# Variants of a minibinder against a PilZ domain-containing protein

The target was a PilZ domain-containing protein from Alphaproteobacteria.

Target sequence: MRKIDTNKANYVGLDQRLSPRSDVYCRLPFVLPDGRQEMCTCVNISADGLLMRYERGLEPGDLVIFRMPIVGRITAKVIWSLGGKTGVQFDRMIGVEDYLPMIRAMGARGDLN

Starting binder sequence: SPLSESQWDRMAKIVKRIIEIAEKLGLSTSTLKELQEVVKNRGEPGAKERAQEYVVDLSNWFSSIFSRQGGDEESQRLQQEMLNLFQELKIILQ

Modelled complex:
Amino acid sequence: MRKIDTNKANYVGLDQRLSPRSDVYCRLPFVLPDGRQEMCTCVNISADGLLMRYERGLEPGDLVIFRMPIVGRITAKVIWSLGGKTGVQFDRMIGVEDYLPMIRAMGARGDLN
Amino acid sequence: SPLSESQWDRMAKIVKRIIEIAEKLGLSTSTLKELQEVVKNRGEPGAKERAQEYVVDLSNWFSSIFSRQGGDEESQRLQQEMLNLFQELKIILQ
């Protein structure tokens, strides 16, 4: 079954030039679709998703659960997975009041340039 | 390098407009008001660096919110204005 993310197409132009991700290098615990607890490396993060490195491939549509600092448990859907890199979208947006302290707890700094 | 008083004054005006836009879009302003306080307290040690951190983190957050939504043309104009204003802040803070 094909999945087409039409919501991203409707938002063309605002995101691509003004939406830098927060670069982090943070080990995160997460739960695989079969319930096993694992660790990944979060490469970058935003209010609505993250990019991680994890040795196994996952399938688009798989649900995983992260244990985030400040935020706690958050469910995410796998959007793509290739070559040990996996992009996921959270099931909710992280509110700004939690996002700022979360980024600081993860040791991340945005890039001003 | 330290910012001039005119640069701080310009930042204060920009942050005020960002808050007005957030209100029009129905978005939380509490963390934007924290940035406004940092700009108001420009004389404190490390004020520029604190402002830099807020601007980057808030810019990323609002970009993420806006990337998920379609919206009517007026909302999209306001969203783009806010993102442009964050970019202006980043340039001042370089």
């Amino acid at each position: 079954m094909r999945k087409i993310d039409t919501n991203k197409a409707n938002y063309v132009g605002l995101d691509q030039r003004l939406s830098p991700r927060s670069d982090v290098y943070c080990r995160l615990p997460f739960v695989l679709p079969d319930g096993r607890q694992e660790m990944c490396t979060c490469v970058n993060i935003s209010a609505d998703g993250l990019l991680m490195r994890y040795e196994r491939g996952l399938e688009p549509g798989d649900l995983v659960i992260f244990r985030m600092p400040i935020v706690g448990r958050i469910t995410a859907k796998v959007i793509w997975s290739l070559g040990g890199k996996t992009g996921v979208q959270f099931d909710r947006m992280i509110g700004v009041e939690d996002y700022l302290p979360m980024i600081r707890a993860m040791g991340a700094r945005g890039d001003l340039n | 390098s330290p910012l001039s008083e005119s640069q701080w004054d310009r930042m204060a005006k920009i942050v005020k407009r960002i808050i007005e836009i957030a209100e029009k879009l129905g978005l939380s302003t509490s963390t934007l008001k924290e940035l406004q306080e940092v700009v108001k307290n420009r004389g404190e040690p490390g004020a520029k660096e604190r402002a830099q951190e807020y601007v980057v983190d808030l810019s990323n957050w609002f970009s993420s919110i806006f990337s998920r939504q379609g919206g009517d043309e007026e909302s999209q104009r306001l969203q783009q204005e806010m993102l442009n204003l964050f970019q202006e802040l980043k340039i001042i803070l370089q």

All structures and binding outcomes described here were computed, with no experimental measurements behind them.

## Lysine in place of Gln52 and tyrosine in place of Trp61

Both changes lay in helix 3 of the starting binder, the first incumbent. Gln52 had no stable contact, whereas Trp61 packed against target Gly95, Val96 and Tyr99 and hydrogen-bonded to the Ile94 backbone. Predicted affinity was essentially flat, and neither change was kept.

Lys52 also stayed unengaged. Tyr61 retained the tryptophan's partners, adding target Ala47 and a backbone hydrogen bond to Val96, while binder Thr31 lost target Glu97. One hydrogen-bonding aromatic apparently substituted for another.

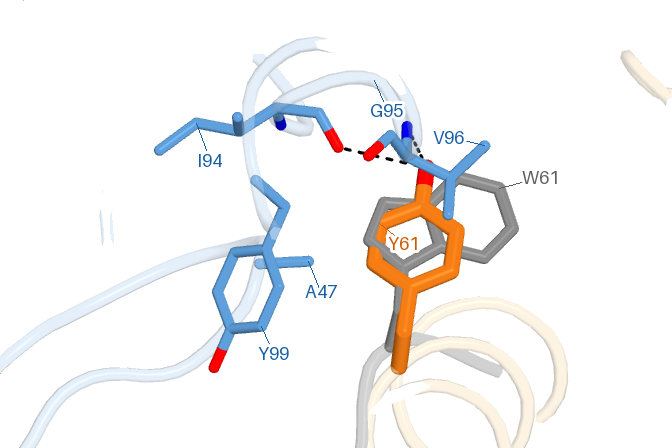
Tyrosine (orange) in place of binder Trp61 (gray), with target Ala47, Ile94, Gly95, Val96 and Tyr99 in blue. Throughout, dashed lines are the polar contacts of just the one model drawn; the text counts only contacts that most of the models share.

## Valine in place of Ser64

Ser64, in binder helix 3, only grazed target Ser19, Ser46, Ala47, Asp48 and Met93. Carrying valine, the binder was predicted to be stronger than the incumbent, and replaced it.

The binder shifted on the target, and Val64 settled against target Ala47, Asp48 and Met93. Its branched, nonpolar side chain probably filled space that serine had left open.

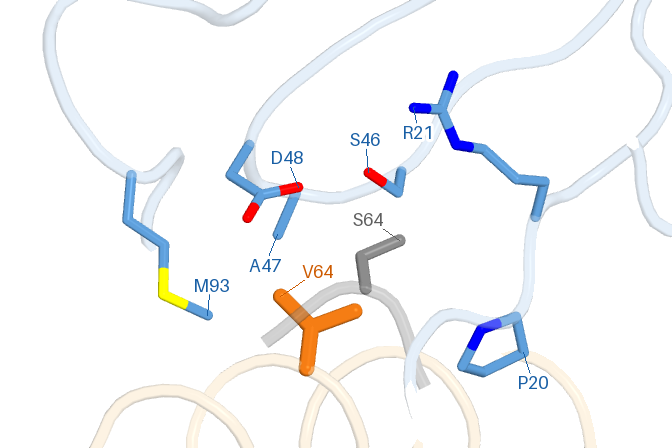
Valine in place of binder Ser64, near target Ala47, Asp48 and Met93.

## Alanine in place of Leu58

Leu58, in binder helix 3, rested against target Leu100. Next to the incumbent, the alanine variant was predicted to bind far worse.

No reliable binding arrangement emerged. Shortening the leucine may have removed hydrophobic support from the interface or from the binder's own helices.

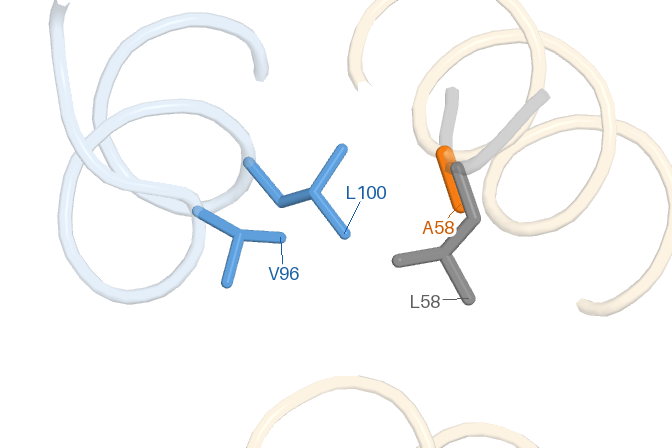
Alanine in place of binder Leu58, with target Val96 and Leu100.

## Tryptophan in place of Asn60

Binder Asn60, also in helix 3, touched Pro20 in a target loop. With tryptophan there, predicted affinity went sharply down.

The variant could not be placed on the target with confidence. A large, rigid ring may have been hard to accommodate where a small amide had met the loop.

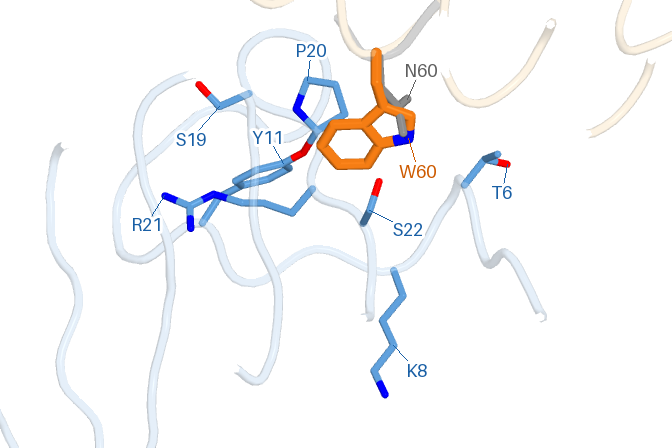
Tryptophan in place of binder Asn60, overlaid on the incumbent's pose near target Ser19, Pro20, Arg21 and Ser22.

## Methionine in place of Asp57

Asp57, in binder helix 3, formed a salt bridge with target Arg2 and touched Leu100. Carrying methionine, the design was expected to be a far weaker binder than the incumbent.

Met57 contacted target Tyr99, Leu100 and Ile103 in a shifted pose. Binder Glu53 gained a salt bridge to target Arg104, while binder Thr31 lost target Glu97. The long side chain may have disturbed the overall fit despite finding hydrophobic partners.

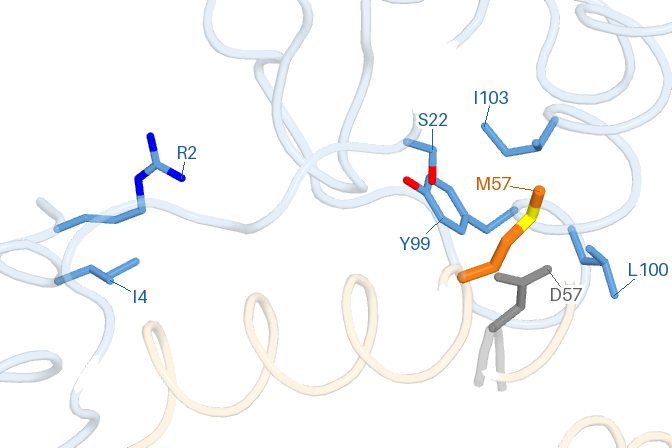
Methionine in place of binder Asp57, with target Arg2, Tyr99, Leu100 and Ile103.

## Lysine in place of Asp57

This change reversed the charge of the binder residue that paired with target Arg2 and lay against Leu100. Compared with the incumbent, the lysine variant bound far worse in the prediction.

Its position on the target was uncertain. Lysine's length, together with repulsion from target Arg2, offered a plausible explanation.

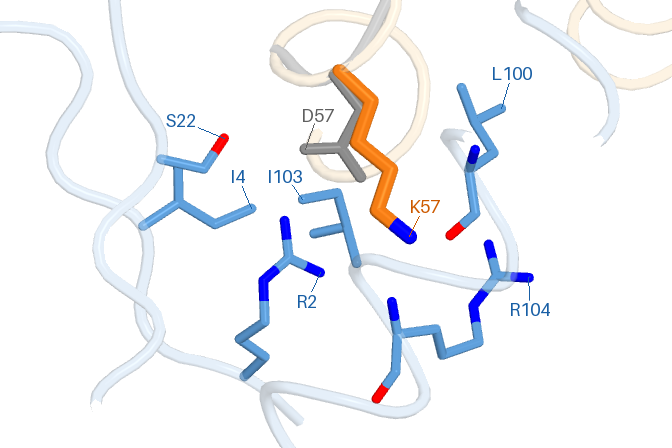
Lysine in place of binder Asp57, overlaid on the incumbent's pose with target Arg2, Leu100 and Arg104.

## Tyrosine in place of Trp61

In the Val64 incumbent, binder Trp61 contacted target Met93, Gly95, Val96 and Tyr99 and hydrogen-bonded to the Ile94 backbone. With tyrosine as the only change, computed affinity stayed about level, and tryptophan was retained.

The pose moved, and binder Val64 lost target Met93. Tyr61 packed against target Ala47, Gly95, Val96 and Tyr99 and bonded to the Ile94 and Val96 backbones. Its ring and hydroxyl probably covered both roles of tryptophan.

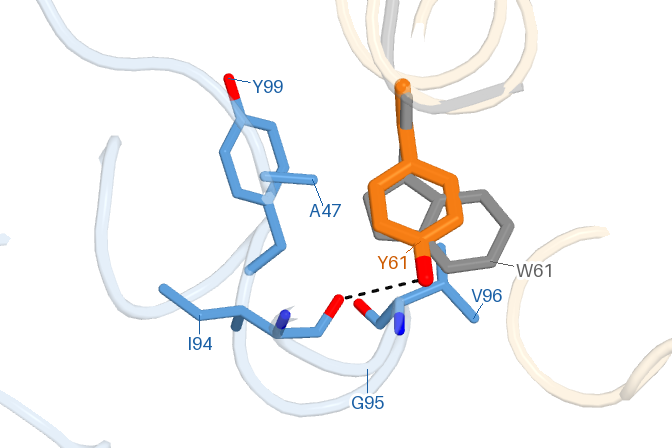
Tyrosine in place of binder Trp61 near target Ile94, Val96 and Tyr99, with the incumbent overlaid on the new pose.

## Threonine in place of Val56 and phenylalanine in place of Asn60

In binder helix 3, Val56 touched target Ile4 and Thr6, and Asn60 touched target Pro20. Carrying both changes, the binder was predicted to be much weaker than the incumbent.

No dependable pose was obtained. Added polarity at position 56 or added bulk at position 60 could have been responsible, but their effects were not separated.

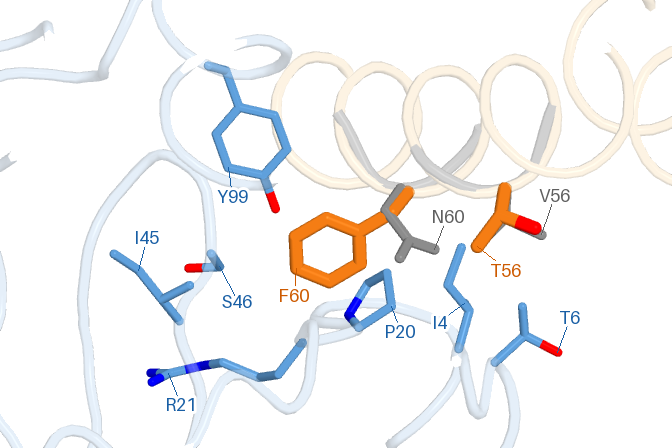
Threonine and phenylalanine in place of binder Val56 and Asn60, overlaid on the incumbent's pose near target Ile4, Thr6 and Pro20.

## Glycine in place of Glu53

Glu53, in binder helix 3, lay against Met1 and Ile4 at the target's amino terminus. Next to the incumbent, the glycine variant was modelled as binding about equally well, and was not kept.

Gly53 made no persistent contact, suggesting that the glutamate's packing against the terminus had contributed little.

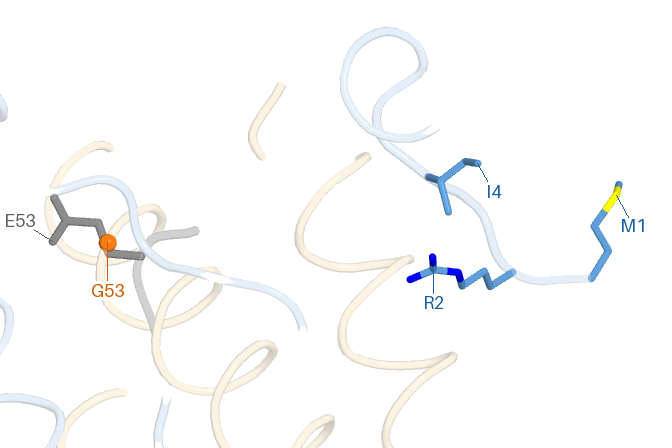
Glycine in place of binder Glu53, with target Met1, Arg2 and Ile4.

## Serine in place of Asp57 and phenylalanine in place of Trp61

Binder Asp57 engaged target Arg2 and Leu100, while binder Trp61 engaged the target's Met93 to Val96 stretch and Tyr99. Predicted affinity fell steeply with the two changes.

In a shifted pose, Ser57 only brushed the target. Phe61 contacted target Ala47, Gly95, Val96 and Tyr99, but its ring had no donor for the Ile94 hydrogen bond. Binder Thr31 and Leu58 lost contacts, although Gln52 reached target Leu112 and Glu53 paired with target Arg104. Either change might have caused the decline.

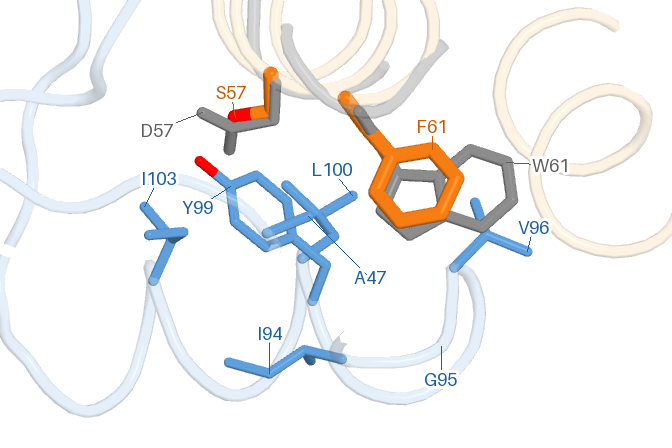
Serine and phenylalanine in place of binder Asp57 and Trp61 near target Ile94, Tyr99 and Leu100, with the incumbent overlaid on the new pose.

## Glutamate in place of Arg50 and alanine in place of Asp57

Arg50, in binder helix 3, scarcely reached target Met1, while binder Asp57 paired with target Arg2 and touched Leu100. Carrying both changes, the design was predicted to be the stronger binder and became the incumbent.

The pose shifted, and binder Glu50 and Glu53 both formed salt bridges with target Arg104. Ala57 packed against target Tyr99 and Leu100, while binder Thr31 lost its packing. Charge complementarity and a close fit against the target helix probably outweighed the losses, though neither change could be credited alone.

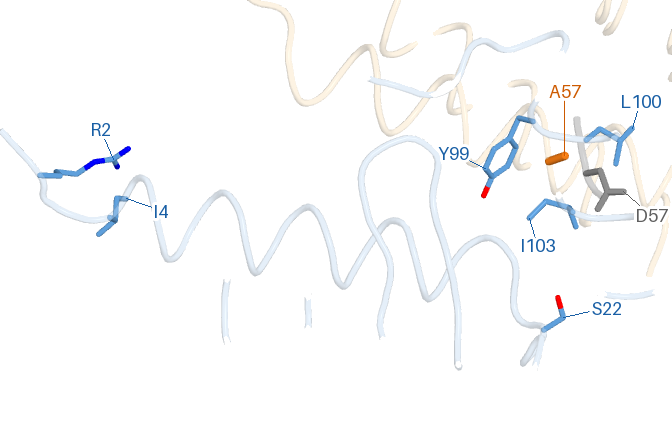
Alanine in place of binder Asp57, with target Arg2, Tyr99 and Leu100.

## Serine in place of Trp61

Binder Trp61 still lay against target Met93, Gly95, Val96 and Tyr99 and bonded to the Ile94 backbone. Beside the new incumbent, the serine variant was expected to bind far worse.

It had no well-defined pose. Serine was presumably too short to fill the site or to reach the target backbone with its hydroxyl.

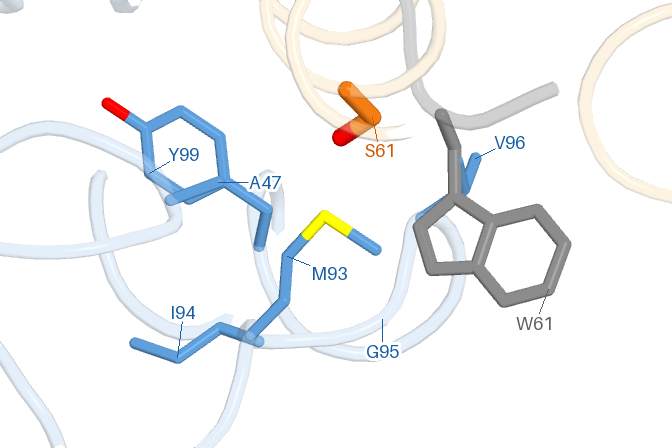
Serine in place of binder Trp61, with target Met93, Ile94, Val96 and Tyr99.

## Isoleucine in place of Trp61

This change put a branched aliphatic group where the binder's indole ring had met target Met93 to Val96 and Tyr99. Computed affinity was down by a large margin.

Ile61 touched target Ala47, Val96 and Tyr99, but lacked the Met93 and Gly95 contacts and the Ile94 hydrogen bond. Hydrophobicity alone appeared insufficient here.

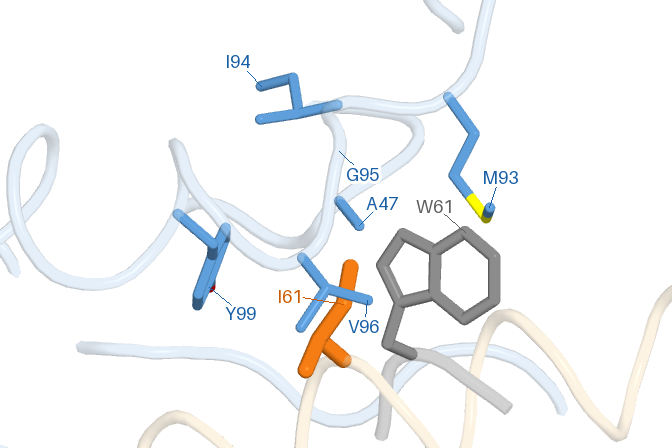
Isoleucine in place of binder Trp61, with target Ala47, Ile94, Val96 and Tyr99.

## Leucine in place of Val56 and lysine in place of Ala57

Binder Val56 now had no stable contact, while Ala57 sat against target Tyr99 and Leu100. With both changes, the binder was modelled as far weaker than the incumbent.

No trustworthy pose was found. Lysine was the likelier cause, given its earlier result alone at this position, although leucine may have contributed.

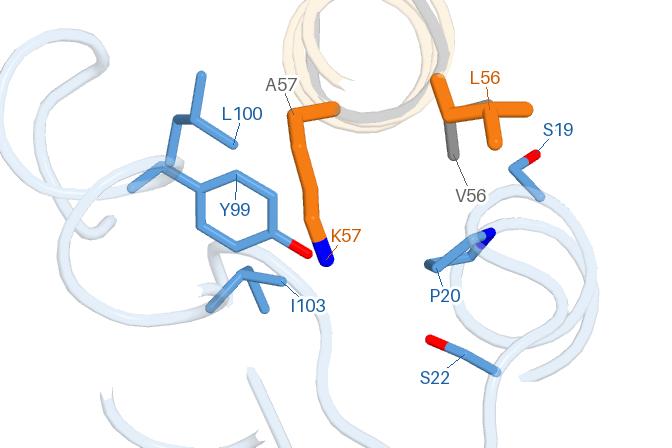
Leucine and lysine in place of binder Val56 and Ala57, overlaid on the incumbent's pose near target Pro20, Tyr99 and Leu100.

## Leucine in place of Ile65

Ile65, in binder helix 3, contacted Met93 in a target loop. Next to the incumbent, the leucine variant was predicted to bind better, and was carried forward.

Leu65 kept that contact, and binder Arg68 now also touched target Met93. Moving the side-chain branch outward may have improved local packing, and leucine also generally suits helices better than isoleucine does.

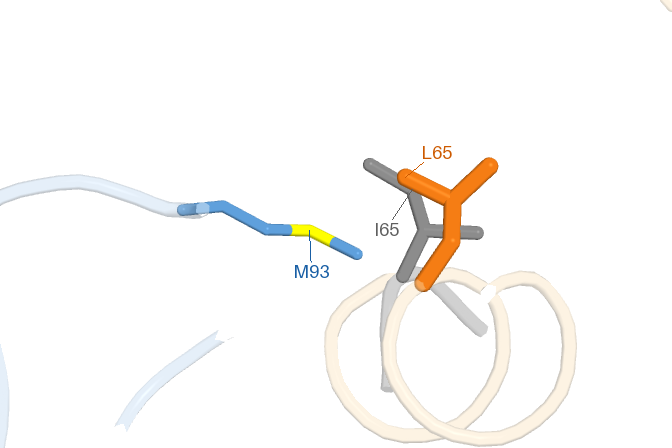
Leucine in place of binder Ile65, beside target Met93.

## Tyrosine in place of Thr31 and alanine in place of Leu65

Thr31, in binder helix 2, only skimmed target Val96 and Glu97, while binder Leu65 contacted target Met93. Predicted affinity went down with this pair.

Tyr31 packed against target Val96, Glu97, Leu100 and Pro101, Ala65 still touched target Met93, and binder Tyr54 and Asn60 gained hydrogen bonds. However, binder Glu50, Ala57 and Trp61 lost target Arg104, Tyr99 and Ala47, respectively. Those losses, or the smaller side chain at position 65, may have outweighed the gains.

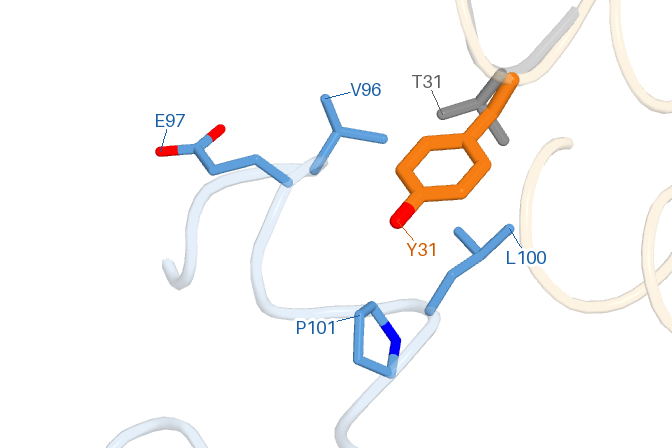
Tyrosine in place of binder Thr31 near target Val96, Glu97, Leu100 and Pro101, with the incumbent overlaid on the new pose.

## Phenylalanine in place of Arg68

Arg68, in binder helix 3, formed a salt bridge with target Asp48 and touched Met93. Carrying phenylalanine, the binder was predicted to be little different from the incumbent, which stayed.

Phe68 packed against target Asp48 without any charge pairing, suggesting that the salt bridge was dispensable or that ring packing compensated.

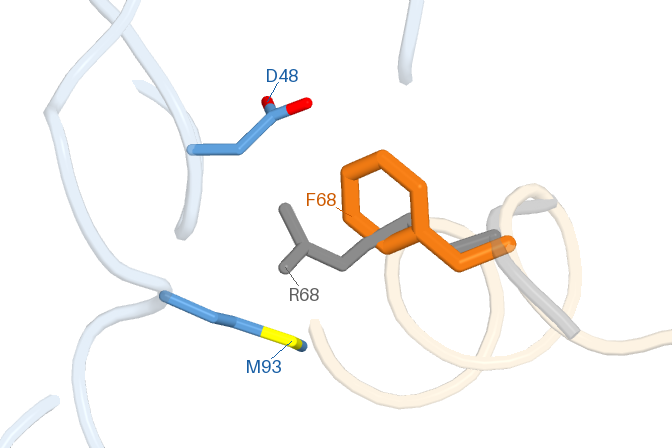
Phenylalanine in place of binder Arg68 near target Asp48 and Met93, with the incumbent overlaid on the new pose.

## Aspartate in place of Ala57 and phenylalanine in place of Asn60

Binder Ala57 contacted target Tyr99 and Leu100, and binder Asn60 contacted target Pro20. Relative to the incumbent, this variant was computed to bind worse.

In a shifted pose, Asp57 paired with target Arg21 and touched Leu100, while Phe60 met target Ser19, Ser22 and Ser46. Binder Thr31 and Leu58 regained contacts, but Glu50 lost target Arg104, and Trp61 and Val64 lost target Ala47. Accommodating the larger residues apparently cost useful contacts elsewhere.

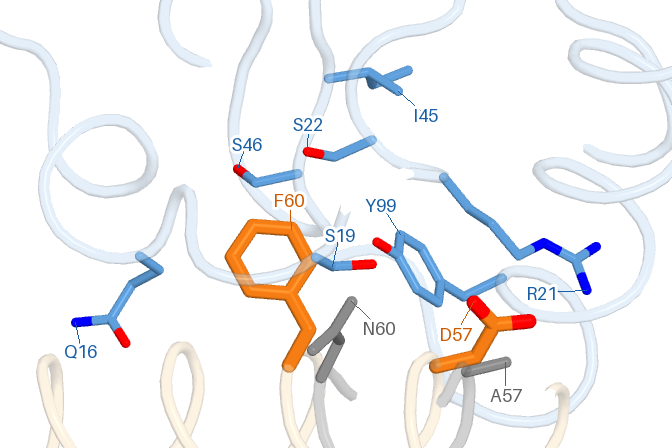
Aspartate and phenylalanine in place of binder Ala57 and Asn60, with target Ser19, Arg21, Ser22 and Ser46.

## Lysine in place of Arg68

This change preserved the positive charge of the binder residue facing target Asp48 and Met93. Predicted affinity was about flat, and arginine was retained.

Lys68 kept both the salt bridge to target Asp48 and the Met93 contact, probably because it supplied a similarly long, basic side chain.

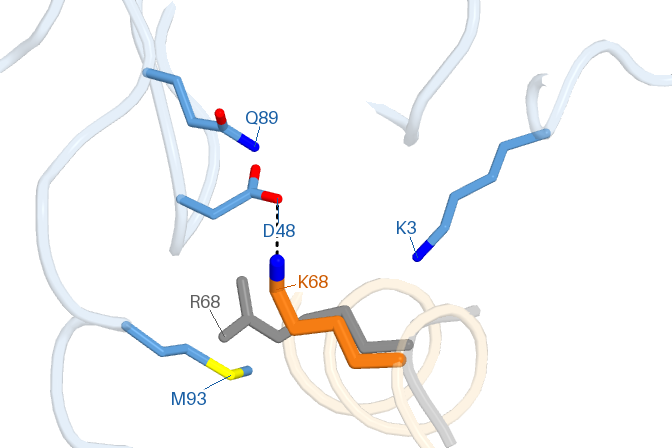
Lysine in place of binder Arg68, with target Asp48 and Met93.

## The final design and the target's preferences

The best design carried glutamate in place of Arg50, alanine in place of Asp57, valine in place of Ser64 and leucine in place of Ile65. It was predicted to bind far better than the start, through a confidently modelled interface along helix 3.

Final binder sequence: SPLSESQWDRMAKIVKRIIEIAEKLGLSTSTLKELQEVVKNRGEPGAKEEAQEYVVALSNWFSVLFSRQGGDEESQRLQQEMLNLFQELKIILQ

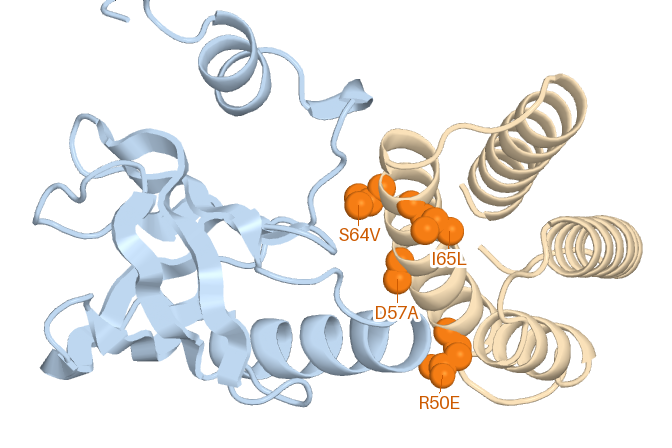
The final complex, with the target pale blue, the binder pale orange and the side chains that differ from the start as orange spheres.

The predictions favored a hydrogen-bonding aromatic, tryptophan or tyrosine, at binder position 61, packed against target Gly95, Val96 and Tyr99 and bonded to the Ile94 backbone. Nearby, they favored nonpolar valine at 64 and leucine at 65 around target Met93. Alanine at 57, against target Tyr99 and Leu100, was favored jointly with glutamate at 50, which joined binder Glu53 opposite target Arg104. Binder Tyr54 and Asn60 supplied contacts to target Leu100 and Pro20, respectively, while position 68 accepted arginine, lysine or phenylalanine.

The predictions disfavored small or aliphatic residues at binder position 61, long side chains at 57 and truncation of Leu58. Every variant with a large aromatic at 60 also ranked lower. New contacts alone did not ensure better predicted binding, particularly when established ones were lost.